The target is an MmcQ-like protein from Bacteroidota.

Its sequence: MNIETFRGFCLTLPHTTEDMPFGEDFLVFRIANRIFALINLNRVPMSVSLKCEPERAIELREQYPDKIVAGYHLNKKHWNTVFLESLPEALIKEMVQHSYEQVLAKVPKKEREALGV

The starting binder, an antibody Fv: VH: QVQLVESGGGVVRPGRSLRLSCAASGFTFSSYKMNWVRQAPGKGLEWVAYINPDGSLKYYRDSVKGRFTISRDDSKNTLYLQMNSLRTEDTAVYYCAREIEFSLDGGADYDIIDVWGLGTTVTVSS VL: DIVMTQSPLSLSVTPGEPASISCRSSQSLVDSDGYSSLDWYLQKPGHSPQLLIYLASKRFSGVPDRFSGSGSGTEYTLKISRVEAEDVGVYYCMQNYLFPLTFGQGTKLEIK

Here is the predicted structure of the unmutated complex.
Amino acid sequence: MNIETFRGFCLTLPHTTEDMPFGEDFLVFRIANRIFALINLNRVPMSVSLKCEPERAIELREQYPDKIVAGYHLNKKHWNTVFLESLPEALIKEMVQHSYEQVLAKVPKKEREALGV
Amino acid sequence: QVQLVESGGGVVRPGRSLRLSCAASGFTFSSYKMNWVRQAPGKGLEWVAYINPDGSLKYYRDSVKGRFTISRDDSKNTLYLQMNSLRTEDTAVYYCAREIEFSLDGGADYDIIDVWGLGTTVTVSS
Amino acid sequence: DIVMTQSPLSLSVTPGEPASISCRSSQSLVDSDGYSSLDWYLQKPGHSPQLLIYLASKRFSGVPDRFSGSGSGTEYTLKISRVEAEDVGVYYCMQNYLFPLTFGQGTKLEIK
């Protein structure tokens, strides 16, 4: 999966915004002002950071040890760094959706209801 | 140390406009959710509007929707309420209020309004 | 909209005696983790509101321990164990569960 396809998929998720809060090095995707995906634009191979339930994060790292690793910018318990090359596109999309849902679940009730999600 | 100071209130006739300002100090304004709450003379508190930190989410009570616009300028640490097509029932003291978000045990986060400004008075009368 | 109903609307208390204020919501304010988005405010005469109790029972920083909150679901209570002269003002419950945020009508507390 390339960066353009990844970005396009993130933007299909309801109420998603994107911005570059760290200059030109990182592109982030947000729901209700909370980051659910972060792209490191200067890394080769290209990597993304995604939030994950802690038990599932460990299972994914064990199943794909060189392609899914602990997040280095964020809480390692809840965040994985994912190398997009050589992973199935369907798996990457599932991990993005899971990250979005994990972040959305932390949003206060009134905001979730007002967003219709 | 945390302080909110409203200004821009006054006496106006129905149908006119006012812009309220709220100057924030003592905290990182750009990181906080903000509200306007009003109180008519001799009456209770009434929530008016909400804005999230990046301004991407704004909500209004039904009676002001389409007439009032909440906004923020983080470079000036200032919250605004643009009030158009004012009505006599909009007569009130207007407070700006800071909302903090915090986490408890692993579930959703919660909001509370912890700091209120001093208020500015709006009187809409013929 | 969630309707918040306070009782009583006025209360006259002898100094040193307890006071109790009730707040009922038209629907539950409890989230899936068991916390209630119900807060209590005091507005002293000539002042802006100040937070006393949040999440139904948690005392805000600097609030005297004679103030306590309880309740869940749709029924909430603020108690003052021994009323002091500085407690005079109007007490409001507020729900912060759903937009629009809504307040009770207020309970005016006076010293007898």

The site lies mainly near the target's C-terminus, from A105 to L115, a stretch that is helical apart from V107 and P108. It presents the positive K106, K109, K110 and R112 beside the negative E111 and E113. A strand-and-loop patch of R30, A32, N33 and R34 completes it.

All structures and binding effects described here are computed predictions, not laboratory measurements. Numbering runs sequentially along each chain, and each variant is made from and compared with the baseline, the best design so far.

Heavy-chain G107->K comes with light-chain Y97->D. The glycine's backbone hydrogen-bonds to target K106, while the tyrosine lies against target K109 and shares a backbone hydrogen bond with K110. Which way does the predicted affinity move?

Prediction: Upward, and both substitutions enter the baseline. The backbone bonds persist and light-chain D97 adds a salt bridge to target K109, although light-chain D31 loses its bridge to target R112. The new charge pair plausibly helps, but neither substitution is tested alone.

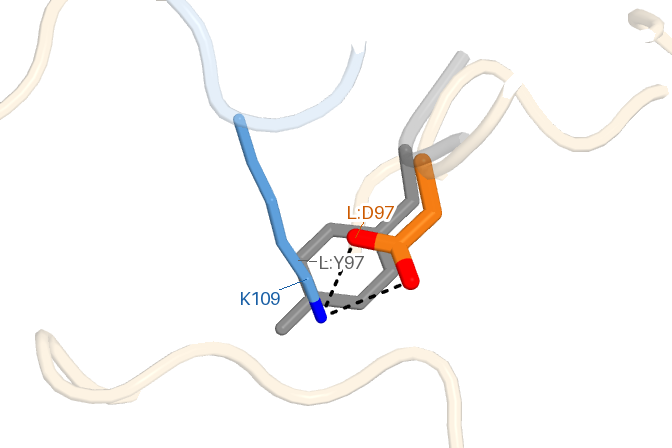
Light-chain Y97->D beside target K109, with the old side chain gray, the new one orange and target residues blue. Here and below, any dashes link polar atoms that lie close in one sampled model; the discussion ignores those that don't recur across predictions.

Heavy-chain A108->G and D109->S alter CDR-H3. The alanine grazes target A105, K106, V107 and R112; the aspartate forms salt bridges with target R34 and K106, bonds to the K106 backbone and rests on P108. Is this variant expected to bind less well than the baseline?

Prediction: Yes, less well. Serine still touches target P108 and bonds to the K106 backbone, but the salt bridges disappear. Lost charge is a likely cause, though glycine may also loosen the loop.

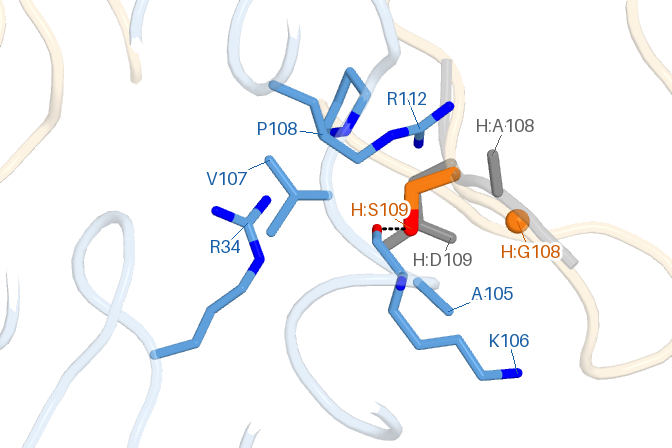
Heavy-chain D109->S and A108->G with target R34, A105, K106, V107, P108 and R112.

Heavy-chain A108->R replaces only that lightly touching alanine. Does the modelled binder become less sticky toward the target?

Prediction: Yes, less sticky. Arginine merely brushes target A105, K106, V107 and K109, and a backbone bond to target K106 shifts from heavy-chain K107 to G106. A long, positive side chain probably sits poorly among these lysines.

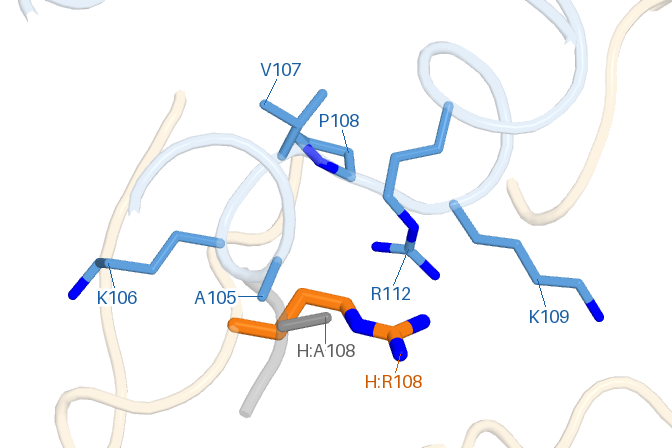
Heavy-chain A108->R with target A105 through K109 and R112.

Light-chain D97->L and L101->T replace the acid paired with target K109 and a leucine resting against target K110. In which direction does the computed affinity go?

Prediction: Sharply downward. No reliable bound arrangement emerges, so the new contacts are unknown. Leucine cannot keep the salt bridge, but either substitution could be responsible.

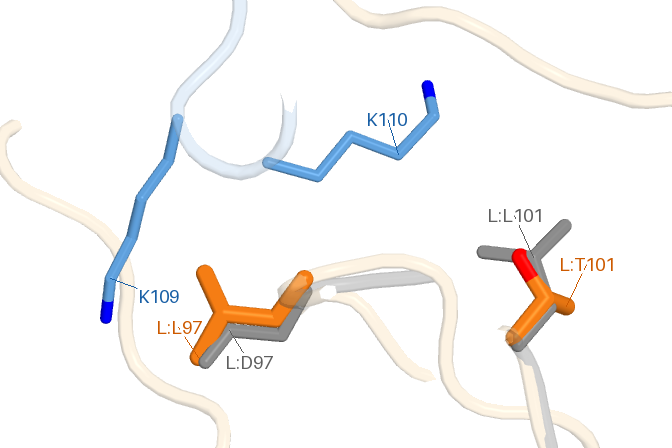
Light-chain D97->L and L101->T, laid onto the earlier design's pose, with target K109 and K110.

Heavy-chain S103->D changes a CDR-H3 serine that just reaches target K106. Is the variant predicted to bind less well than the baseline?

Prediction: Yes, less well. Aspartate gains a salt bridge to target K106, but heavy-chain D111 loses its hold on target P108 and K110, and light-chain N96 stops packing against that lysine. Heavy-chain K33 also nears the like-charged target R34. The new bridge apparently fails to repay its costs.

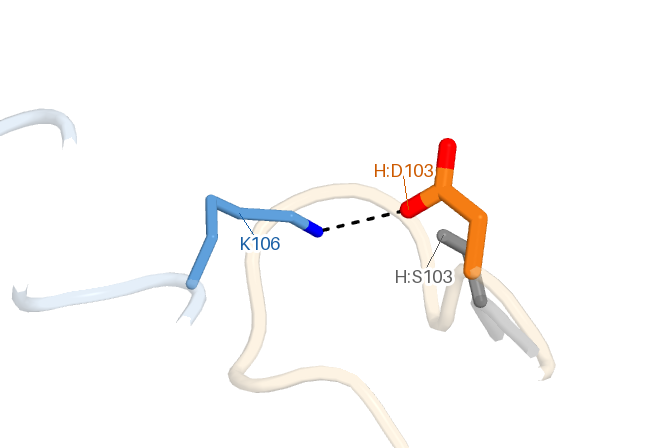
Heavy-chain S103->D beside target K106.

Heavy-chain N52->E and Y59->A fall in CDR-H2, where the asparagine skims target A32 and N33 and the tyrosine covers target A114. Does the binder lose predicted stickiness?

Prediction: Yes, a great deal, and its placement becomes uncertain. Removing the ring may cost packing, and glutamate may repel target E111, but these effects cannot be separated.

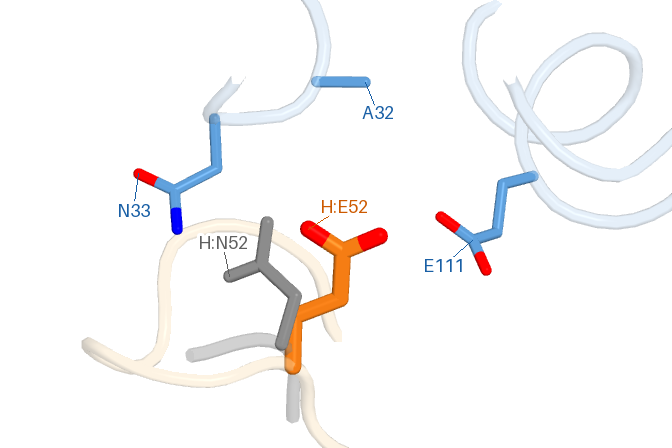
Heavy-chain N52->E with target A32, N33 and E111.

Heavy-chain Y50->T shortens a CDR-H2 residue that both hydrogen-bonds to and leans on target E111. Where does the predicted affinity move?

Prediction: Downward. Threonine makes no lasting target contact. Heavy-chain Y59 takes over both interactions with target E111, yet this seems not to make up for the reach of the original tyrosine.

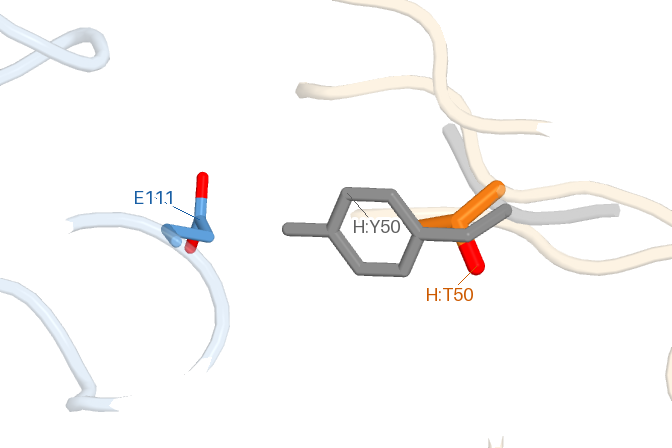
Heavy-chain Y50->T beside target E111.

Heavy-chain S103->W puts a large aromatic group in place of the serine at the edge of target K106. Is the modelled binding weaker than the baseline's?

Prediction: Yes, far weaker. There is no dependable complex whose contacts could explain this; the loop may simply lack room for tryptophan.

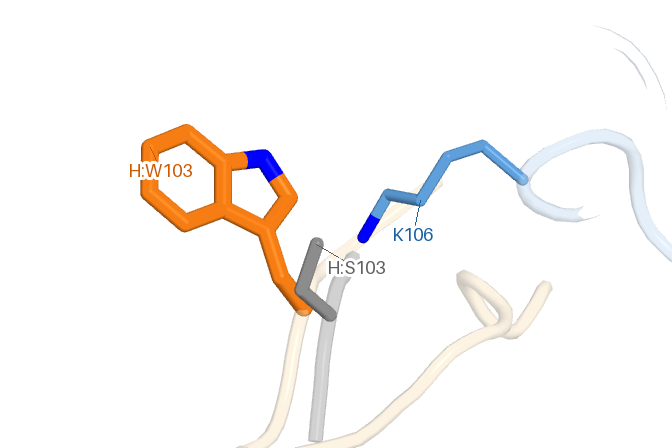
Heavy-chain S103->W beside target K106.

Heavy-chain D54->T and L57->V change CDR-H2, where the aspartate sits against target N33 and the leucine against target A32 and L115. Is the binder expected to become less sticky?

Prediction: Yes, less sticky. Threonine hardly reaches target N33, valine holds no steady contact, and heavy-chain K107 loses its backbone bond to target K106. Both replacements appear too short to maintain the packing.

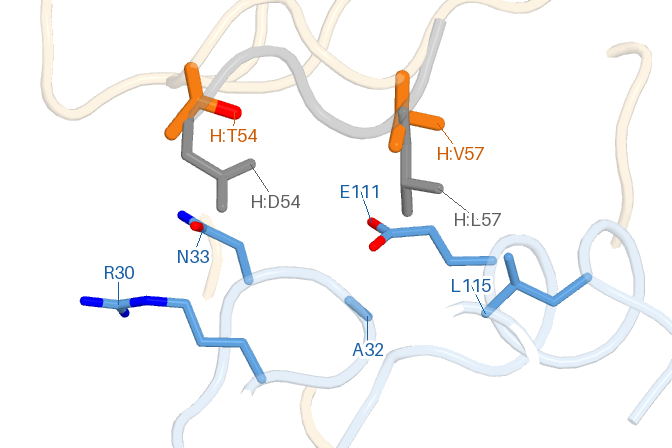
Heavy-chain L57->V and D54->T with target R30, A32, N33, E111 and L115.

Heavy-chain K107->N and D109->E replace two residues whose backbones bond to target K106; the aspartate also pairs with the charges of target R34 and K106. Which way does the computed affinity shift?

Prediction: Far downward. Glutamate keeps the bridge to target R34 and the backbone bond but loses the bridge to K106. Asparagine makes only glancing contact, and heavy-chain D54 comes off target N33. This suggests that the acid's length matters, though the asparagine may share the blame.

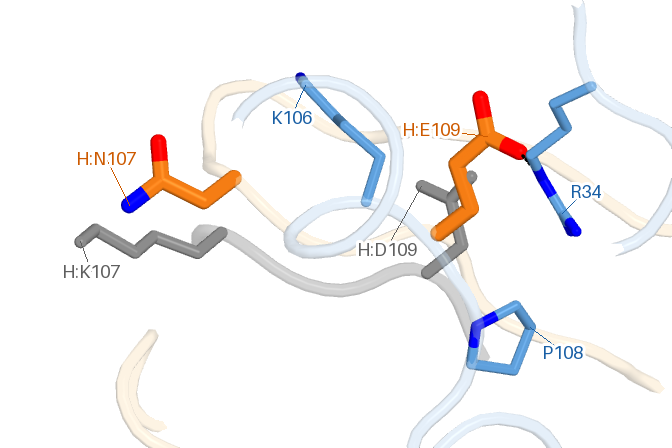
Heavy-chain D109->E and K107->N with target R34, K106 and P108.

Heavy-chain L57->D and D109->V exchange the leucine on target A32 and L115 and the aspartate bridging target R34 and K106. Is this variant predicted to bind less well than the baseline?

Prediction: Yes, much less well, with no trustworthy placement. A charge facing nonpolar residues and a nonpolar group facing charges are both plausible mismatches.

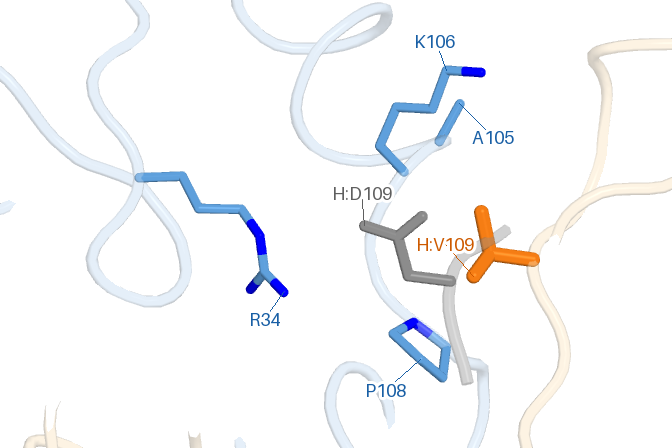
Heavy-chain D109->V with target R34, A105, K106 and P108.

Light-chain F99->P removes the CDR-L3 aromatic ring lying across target K110 and E111. Does the modelled binder turn less sticky?

Prediction: Yes, far less. It adopts a different pose, with the proline against target P54 and I58, outside the original site. Losing the broad ring, or constraining the loop with proline, probably undermines the original fit.

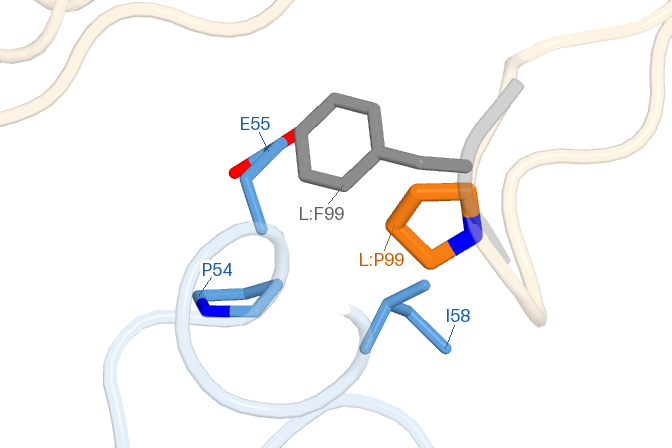
Light-chain F99->P, with the old binder laid onto the new pose, near target P54, E55 and I58.

Heavy-chain Y50->K and D109->W replace the tyrosine bonded to target E111 and the aspartate paired with target R34 and K106. What direction does the predicted affinity take?

Prediction: Steeply downward, leaving no convincing bound structure. Lysine could in principle pair with target E111, but any such benefit is presumably outweighed by losing the tyrosine or trading a compact acid for a bulky ring.

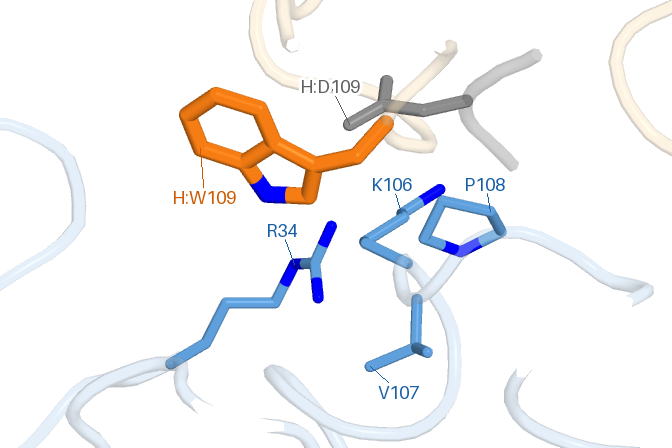
Heavy-chain D109->W with target R34, K106, V107 and P108.

Light-chain D97->N and L101->F alter the salt-bridge partner of target K109 and the leucine touching target K110. Is the variant expected to bind less well than the baseline?

Prediction: Yes, much less well, and its contacts cannot be assigned. Asparagine keeps roughly the aspartate's shape without its charge, while phenylalanine adds bulk; either might disrupt CDR-L3's fit.

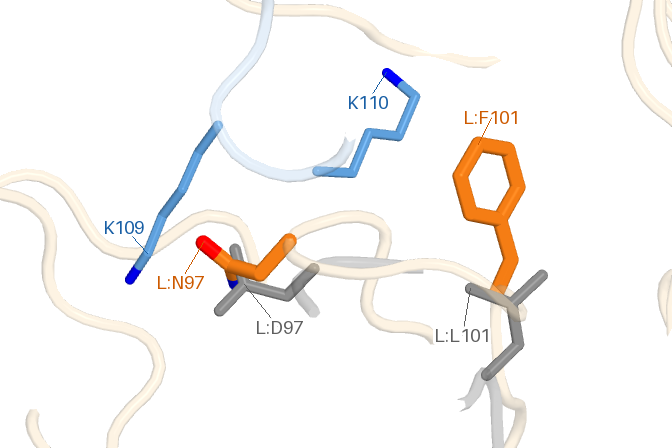
Light-chain D97->N and L101->F with target K109 and K110.

Heavy-chain G106->H and light-chain D97->R replace a glycine grazing target K106 and the acid facing target K109. Does the computed stickiness fall?

Prediction: Yes, greatly, and the binding geometry is unresolved. Arginine probably repels target K109, though histidine could also disturb a turn that relies on glycine.

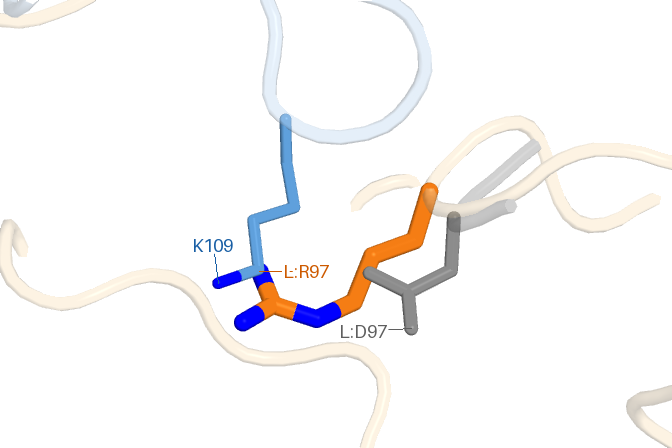
Light-chain D97->R beside target K109.

Heavy-chain D111->T changes a CDR-H3 aspartate that rests on target P108 and forms a salt bridge with K110, close to the target's negative E111. Which way does the modelled affinity move?

Prediction: Upward, and the substitution joins the baseline. Threonine stays against target P108 and hydrogen-bonds to K110. Removing a charge beside target E111 likely outweighs the lost bridge, even though heavy-chain E99 now lies near that glutamate and light-chain L101 leaves target K110.

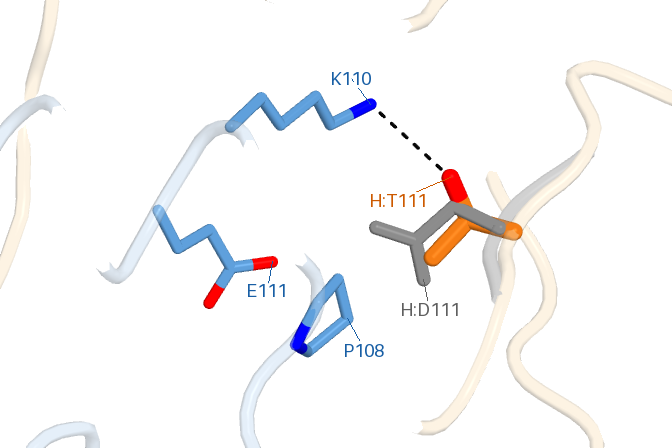
Heavy-chain D111->T with target P108, K110 and E111.

Heavy-chain S103->D is now made on the updated baseline, again replacing the serine that skims target K106. Is this variant predicted to bind less well?

Prediction: Yes, less well. The salt bridge to target K106 forms again, and heavy-chain K33 again approaches target R34. Since heavy-chain D111 is already gone, disturbing it cannot explain both results; the recurring repulsion is one possible shared cause.

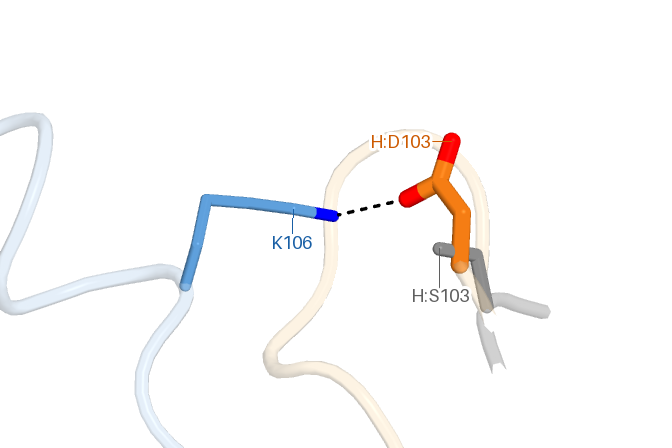
Heavy-chain S103->D next to target K106.

The best design carries heavy-chain G107->K and D111->T with light-chain Y97->D. It is predicted to bind far better than the start, with moderate confidence in the modelled interface.

Its sequence: VH: QVQLVESGGGVVRPGRSLRLSCAASGFTFSSYKMNWVRQAPGKGLEWVAYINPDGSLKYYRDSVKGRFTISRDDSKNTLYLQMNSLRTEDTAVYYCAREIEFSLDGKADYTIIDVWGLGTTVTVSS VL: DIVMTQSPLSLSVTPGEPASISCRSSQSLVDSDGYSSLDWYLQKPGHSPQLLIYLASKRFSGVPDRFSGSGSGTEYTLKISRVEAEDVGVYYCMQNDLFPLTFGQGTKLEIK

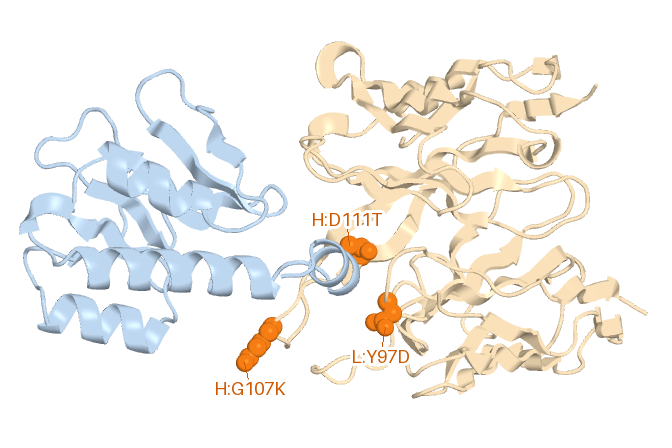
The whole final complex, with the target pale blue, the binder pale orange and side chains that differ from the start as orange spheres.

Against this target, the predictions favor short acids at particular positions: heavy-chain D109 at target R34 and K106, and light-chain D97 at target K109. Every variant replacing either fares worse, although each also carries a second substitution. Heavy-chain K33, E99 and E101 supply further salt bridges to target E111, K110 and R34, respectively, and backbone bonds hold target K106 and K110. At heavy-chain position 111, between opposite target charges, a neutral hydrogen-bonding threonine is preferred to aspartate.

The predictions also favor keeping the aromatic rings of heavy-chain Y50 and light-chain F99 around target E111. Paired substitutions suggest keeping heavy-chain D54, L57 and Y59 for packing as well. They argue against shrinking these side chains, placing arginine at heavy-chain position 108, or putting aspartate or tryptophan at heavy-chain position 103. Even on this lysine-rich site, an extra salt bridge does not by itself ensure stronger predicted binding.